# A nanobody against the strand and tail of a cupin protein

The surface covered by the nanobody consisted of a short strand, its neighbouring loops, an acidic stretch of helix and a C-terminal tail. It belonged to a cupin domain-containing protein from a Chloroflexota bacterium. All structures and outcomes here were computed, and none was measured.

Target sequence: MNEGPRRSSWNDLKTESLLGGTVKRRYVYGKNAMVAQIWLTKGAEVAEHVHEAEQITQVFTGALRLIFRTTGQTHDVRACEVIVIPPNVPHAAVALEDTYESDTFSPRRDDWINGTDAYLRTPKR

Starting nanobody: QVQLQESGGGLVQAGGSLRVSCAASGRDSSSLSIAWFRQAPGKEREFLAAMLRNGSTVYGDSVRGRFTISRDYAKNSVDLQLDGLRPEDTAVYYCAAFRGGSISLDGDYIAYWGQGTQVTVSS

Predicted starting complex, target first:
């Protein structure tokens, strides 16, 4: 089997441009987990969605507003802060500033891998 | 391609119940996540409830406690039981399909819709 450890460099991974160029991402995944680096321009909006994967979002620079409309909560996550979004919790996001952040998912986001994440590929009209 | 067919709509008096069904067919249709929305005249489509492919359920705030989503594996359908219906629940009810473990709650981004089923609640 060729499933041993696999080292790669972030610099060699494809950066995808999403939502009209307001969001960029690259990611690496194993069997059970995924780590992504994500860049958002100020004002970028990610439409409300829900997924089976638990998400840990770690902001390195800037500020990301997470909006949990079904529970009425809003959390602003800034540099050096982290938030855990449990599985099956709907959320939307707005970049309050140009933002660099990392998302960790478990299980991995098969919709990203298979290209079935259409809501992230087309800008909101 | 996935094909969706809603059924079960109709006319009911306030306080009554209906069950709407979303039957899916086509390639890999048994592994879909299904969401229910509704649209009243002059309003945007509103998220109601979803059944993710792994069986997890999610409910919109306006219908929590009144509507129950379930999957019928024999019919390959996802059903929404509508209880305690009110005149303001009058709308066309739509289902939408997603091939992954992620669902958009914003109807502007949904690619696969059913034809809809009318639910009318009289006062």
């Amino acid at each position: 089997m060729n499933e041993g450890p696999r080292r790669s460099s972030w610099n060699d991974l494809k950066t995808e441009s999403l939502l009209g160029g307001t969001v960029k991402r690259r990611y690496v995944y194993g069997k059970n987990a995924m780590v992504a680096q994500i860049w958002l321009t100020k004002g970028a909006e990610v439409a409300e969605h829900v997924h089976e994967a638990e998400q840990i979002t770690q902001v390195f620079t800037g500020a990301l507003r997470l909006i949990f409309r079904t529970t009425g909560q809003t959390h602003d996550v800034r540099a050096c802060e982290v938030i855990v979004i449990p599985p099956n919790v709907p959320h939307a996001a707005v970049a309050l500033e140009d933002t660099y952040e990392s998302d960790t998912f478990s299980p991995r986001r098969d919709d990203w891998i298979n290209g079935t994440d259409a809501y992230l590929r087309t800008p909101k009209r | 391609q996935v094909q969706l067919q809603e059924s079960g709509g109709g006319l009911v008096q306030a306080g009554g119940s209906l069950r709407v069904s979303c039957a899916a067919s086509g390639r890999d249709s048994s592994s879909l996540s299904i969401a229910w929305f509704r649209q009243a005249p002059g309003k945007e489509r509103e998220f109601l409830a979803a059944m993710l492919r792994n069986g997890s359920t999610v409910y919109g705030d306006s219908v929590r406690g009144r509507f129950t989503i379930s999957r019928d594996y024999a019919k390959n359908s996802v059903d929404l039981q509508l209880d305690g219906l009110r005149p303001e629940d009058t709308a066309v009810y739509y289902c939408a399909a997603f091939r992954g473990g992620s669902i958009s709650l914003d109807g502007d981004y949904i690619a696969y819709w059913g034809q809809g089923t009318q639910v009318t609640v009289s006062s």

Residues are numbered sequentially along each chain, without an antibody numbering scheme. The binder's CDR3 loop ran along target residues E48 to E52, pairing backbone with backbone, and reached the tail around Y119 to K124. CDR2 met target E52, N88 and D110. Each round changed the binder and was compared with the baseline, the best design so far.

## The acidic patch, strand and tail

Round 1 made R53Y+Y109M. Binder R53 had formed salt bridges with target E52 and D110, while Y109 lay against target A47, Y119, T122, P123 and K124. The pair was far inferior by the score, and no reliable pose emerged. Losing either the positive charge or the broad aromatic ring could have been responsible.

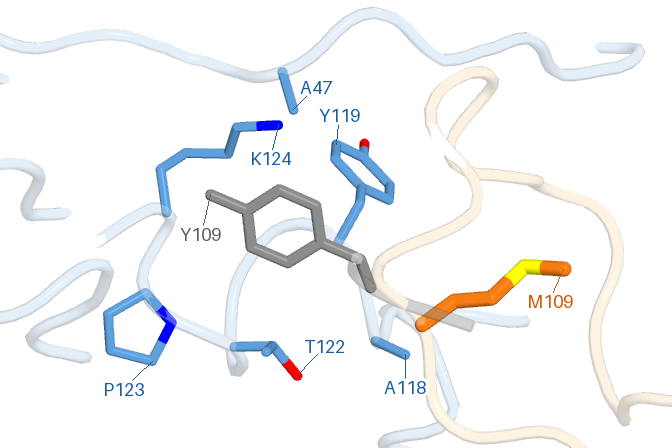
Y109M near target A47, Y119, P123 and K124, with the old side chain gray, the new one orange and target residues blue. These views use one predicted model apiece and draw its polar contacts as dashes; the description keeps to bonds found in a majority of the models.

In round 2, G100E+S102A altered a glycine with no lasting target contact and a serine that hydrogen-bonded to the target's V50 backbone and touched H51 and D111. The score put this variant far below the baseline, and its placement was uncertain. A glutamate near target D110 and D111 might have been repelled, though the pairing left the cause open.

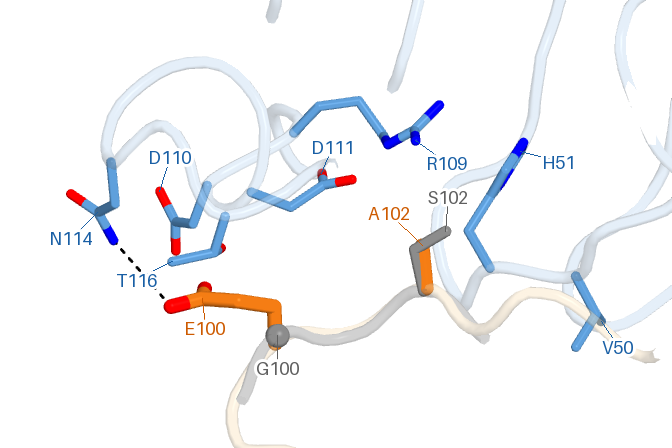
G100E+S102A beside target V50, H51, D110 and D111.

Round 3 tried R99M+G101R. Binder R99 had grazed target T116, and G101 shared a backbone hydrogen bond with target E52. The result was far inferior. M99 rested on T116, and R101 kept the backbone bond while adding salt bridges to E52 and D110, but binder R53 lost both of its own. The new arginine may merely have displaced the old one, although R99M could also have contributed.

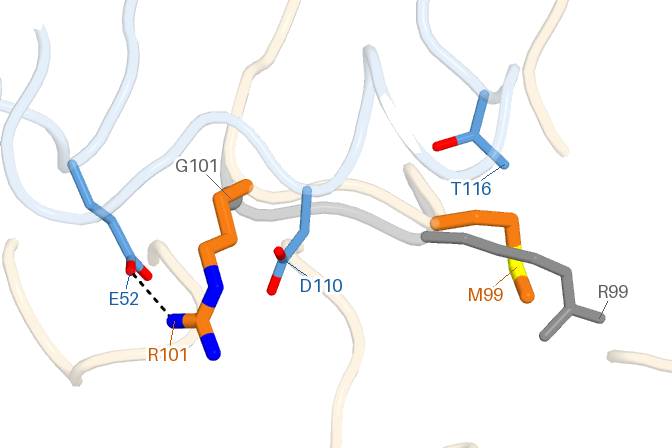
R99M+G101R with target E52, D110 and T116.

L105R+Y109E followed in round 4. The leucine had bonded to the target's E48 backbone and nestled against E48, H49, V50 and P90, while the tyrosine lay on the tail. By the score this pair was far inferior, and it could not be docked with confidence. Putting charges at two largely nonpolar contacts probably cost their packing.

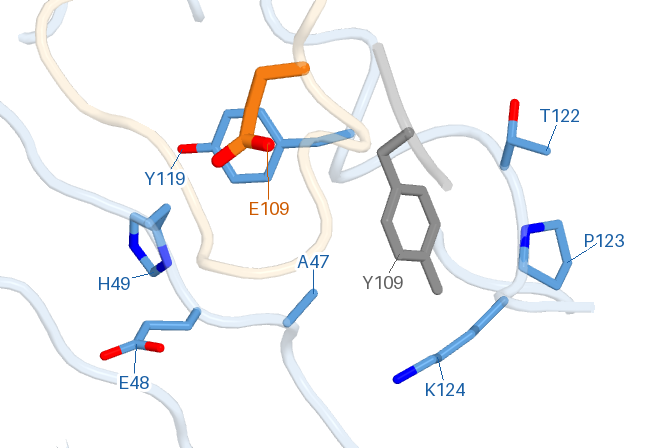
Y109E, laid onto the earlier design's pose, near target A47, Y119, P123 and K124.

Round 5 made G100N alone, at the glycine that lacked a steady target partner. It too proved far inferior, with no dependable pose. Since even a neutral replacement failed, the loop may have needed glycine's small size or backbone freedom, which would also fit round 2.

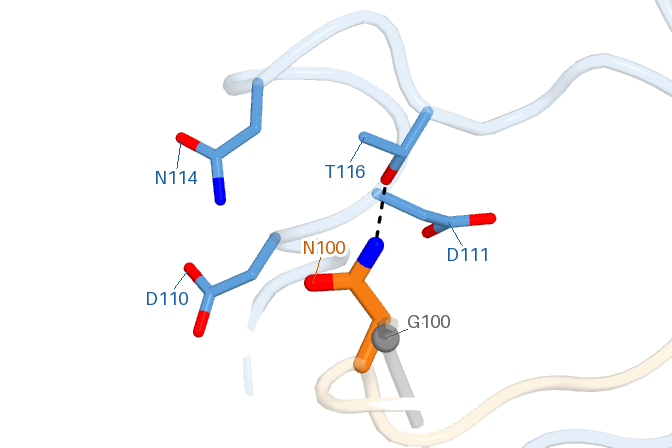
G100N near target D110, D111, N114 and T116.

Round 6 used L105W to enlarge the leucine lying on target E48, H49, V50 and P90. The score fell far short of the baseline. Tryptophan kept the same partners, but binder Y109 lost target P123 and its hydrogen bond to K124, and S102 left target H51. Despite some new contacts elsewhere, the larger ring seemed to disturb the loop's fit.

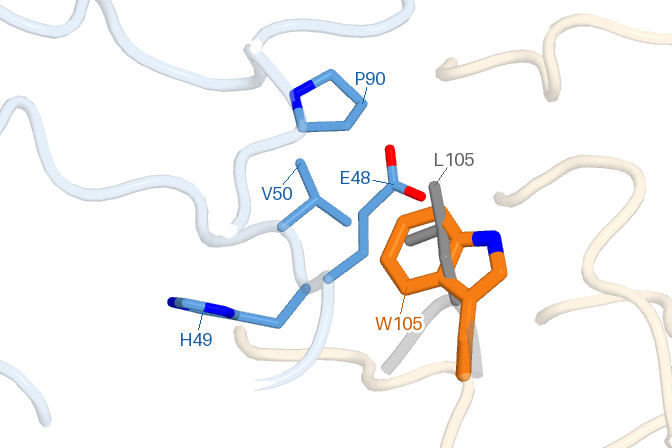
L105W against target E48, H49, V50 and P90.

In round 7, S102A alone removed the hydroxyl from the serine that bonded to target V50 and touched H51 and D111. This design was superior by the score and became the baseline. Alanine stayed against H51, binder R99 gained a backbone hydrogen bond to target T116, and the salt bridge with target K124 passed from binder D106 to D108. Y109 lost its hydrogen bond to K124. A small nonpolar group apparently suited this spot, pointing to G100E as the likelier problem in round 2.

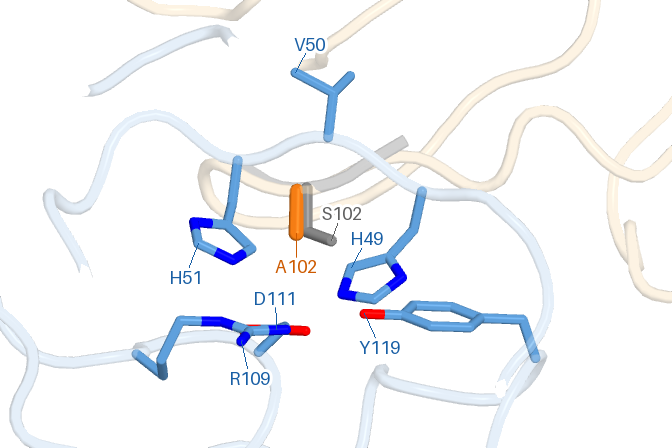
S102A near target V50, H51 and D111.

## The edges of the interface

Round 8 brought S56A to CDR2, where the serine hydrogen-bonded to target N88. The score was essentially unchanged, so serine stayed. Alanine still leaned on N88, joined by binder L52, which suggested that packing could stand in for the hydrogen bond.

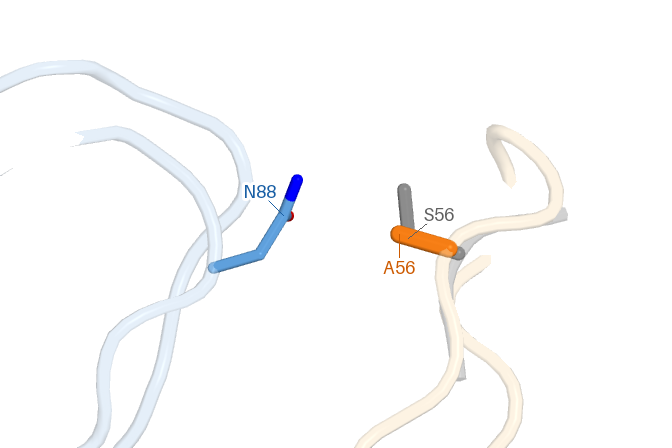
S56A beside target N88.

Round 9 combined S56G+S104G, removing the serines that met target N88 and Y119, respectively. The variant came out far inferior. Both glycines only brushed the target, binder G101 lost its backbone bond to target E52, and D106 and Y109 left target A47. Lost packing and added flexibility may have loosened the loops, but neither change was tested alone.

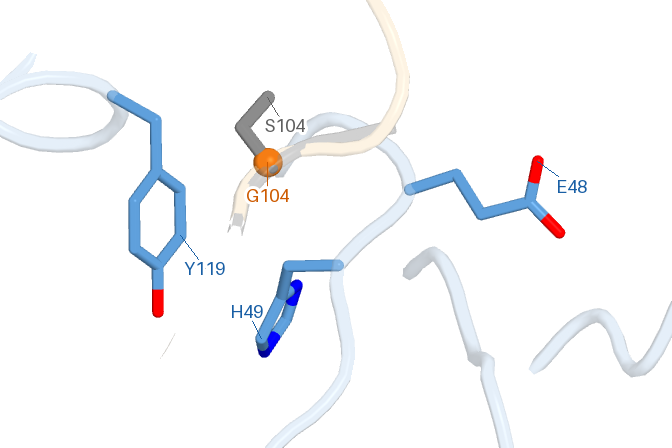
S104G near target E48, H49 and Y119.

G107A+A111T came in round 10. Binder G107 had no persistent target contact, and A111 skimmed target R125. The score rated the pair superior, and both changes were carried forward. A107 remained clear of the target, while T111 lightly touched T122 and R125. These contacts explained little, though a steadier loop was one possibility.

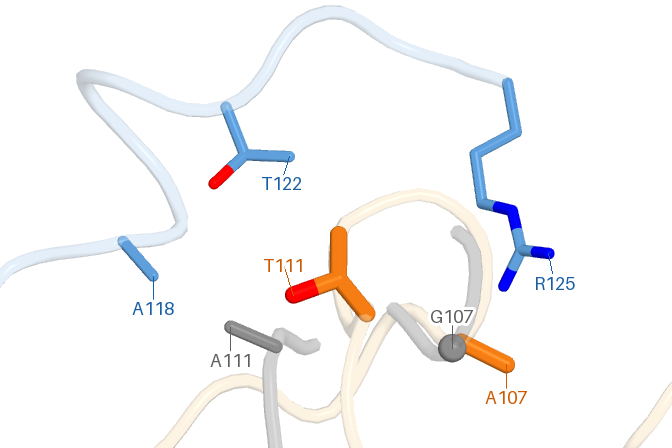
G107A+A111T with target A118, T122 and R125.

Round 11 made F98E, replacing a phenylalanine with no regular target contact. A superior score made this the new baseline. Glutamate just reached target T116 and A118, while binder L52 gained contact with target H51 and S104 hydrogen-bonded to the target's E48 backbone. The benefit was probably indirect, through better seating of the loops.

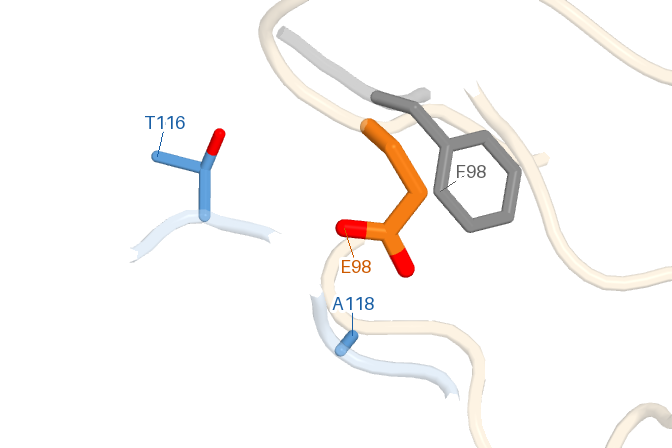
F98E near target T116 and A118.

In round 12, E98Q+D106F changed the glutamate near target T116 and A118 and an aspartate resting on target A47. This combination was far inferior by the score. Q98 faintly touched A118, and F106 only glanced off A47 and E48. The ring evidently found no pocket, but the loss of either negative charge might also have mattered.

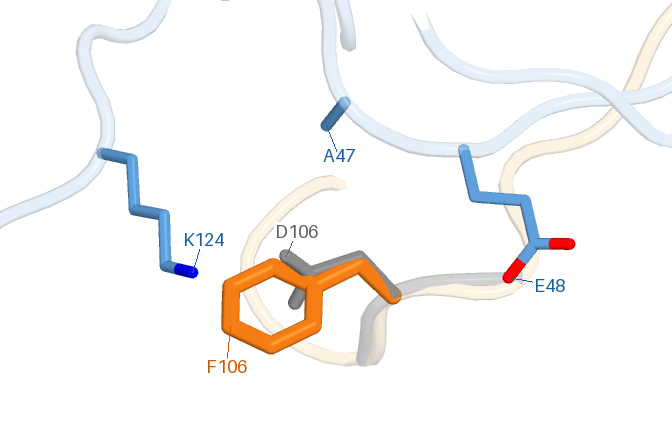
D106F near target A47, E48 and K124.

## The backbone contacts of CDR3

Round 13 tried G101V at the glycine whose backbone bonded to target E52. The score marked it as inferior. Valine leaned on target D111, but the backbone bond disappeared, as did binder R53's salt bridges with target E52 and D110. Those bridges had also vanished in round 3, suggesting that a side chain at 101 crowded R53.

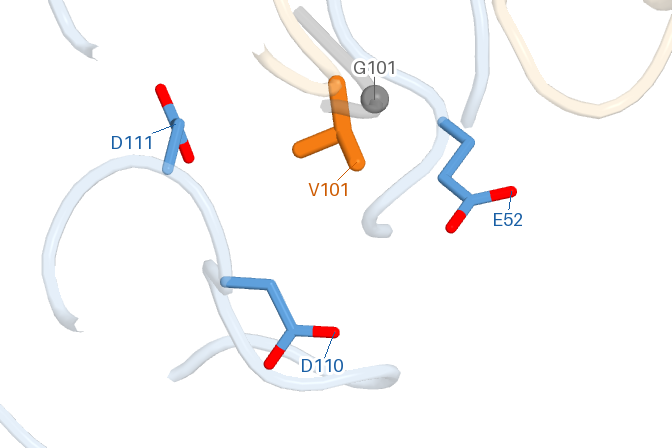
G101V among target E52, D110 and D111.

Round 14 made D108I, where the aspartate by then shared a backbone hydrogen bond with target K124. The variant scored level with the baseline and was not kept. Isoleucine lay against target P123 instead, apparently an even trade of a polar contact for a nonpolar one.

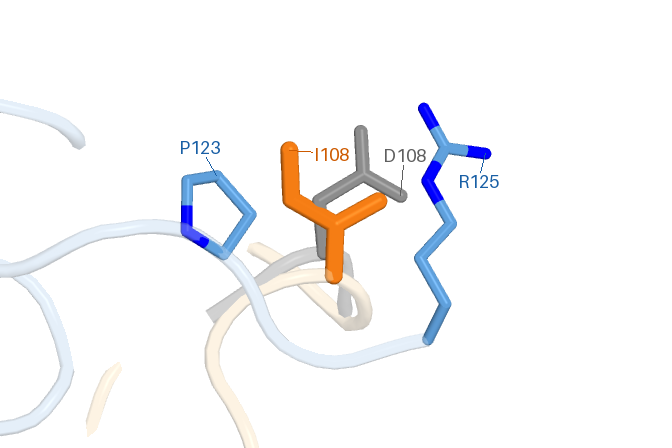
D108I beside target P123 and R125.

In round 15, I103T replaced the isoleucine whose backbone paired with target V50. It was far inferior by the score, with no trustworthy pose. Threonine could in principle make the same backbone bond, so the larger nonpolar side chain may have been supporting the loop's shape.

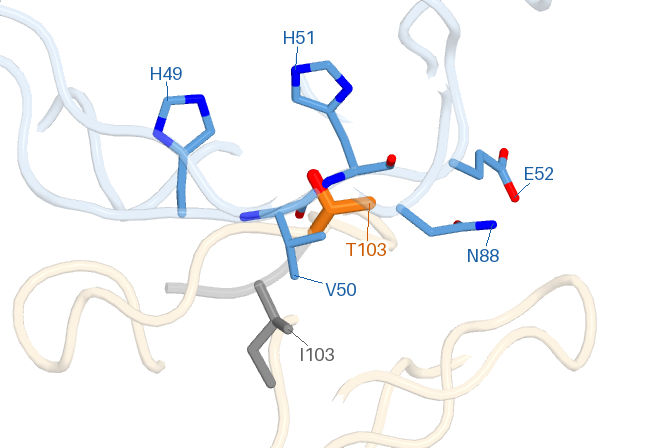
I103T, laid onto the earlier design's pose, near target H49, V50, H51 and E52.

## The whole interface

The best design came from round 11 and carried F98E+S102A+G107A+A111T. It was far superior to the start by the score, with a confidently predicted interface.

Final nanobody: QVQLQESGGGLVQAGGSLRVSCAASGRDSSSLSIAWFRQAPGKEREFLAAMLRNGSTVYGDSVRGRFTISRDYAKNSVDLQLDGLRPEDTAVYYCAAERGGAISLDADYITYWGQGTQVTVSS

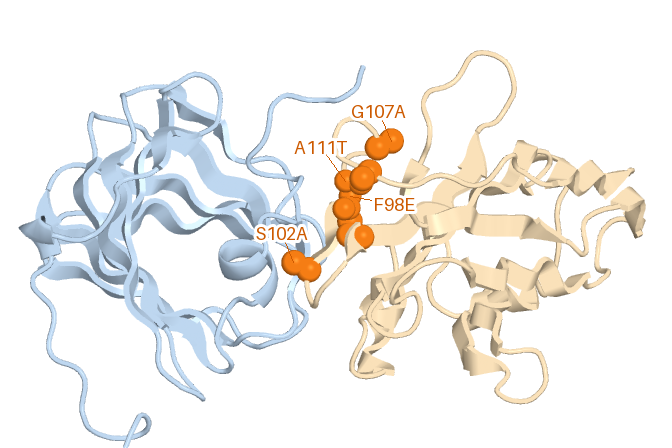
The final complex, with the target pale blue, the binder pale orange and side chains differing from the start as orange spheres.

The predictions favored a CDR3 whose backbone paired with target E52, V50 and E48 through binder G101, I103 and L105. They preferred glycine at 100 and 101, alanine at 102 against target H51, isoleucine at 103, and leucine at 105 on target V50 and P90. On either side, binder R53 supplied a positive charge for target E52 and D110, and Y109 an aromatic face for the tail, although neither was changed alone.

At the binder's edges, the predictions favored glutamate at 98 and the A107 and T111 pair, while tolerating alanine at 56 and isoleucine at 108. They argued against side chains at the two glycines, extra bulk at 105 and a smaller polar residue at 103. Paired changes that charged the nonpolar contacts or stripped 56 and 104 to glycine were also disfavored.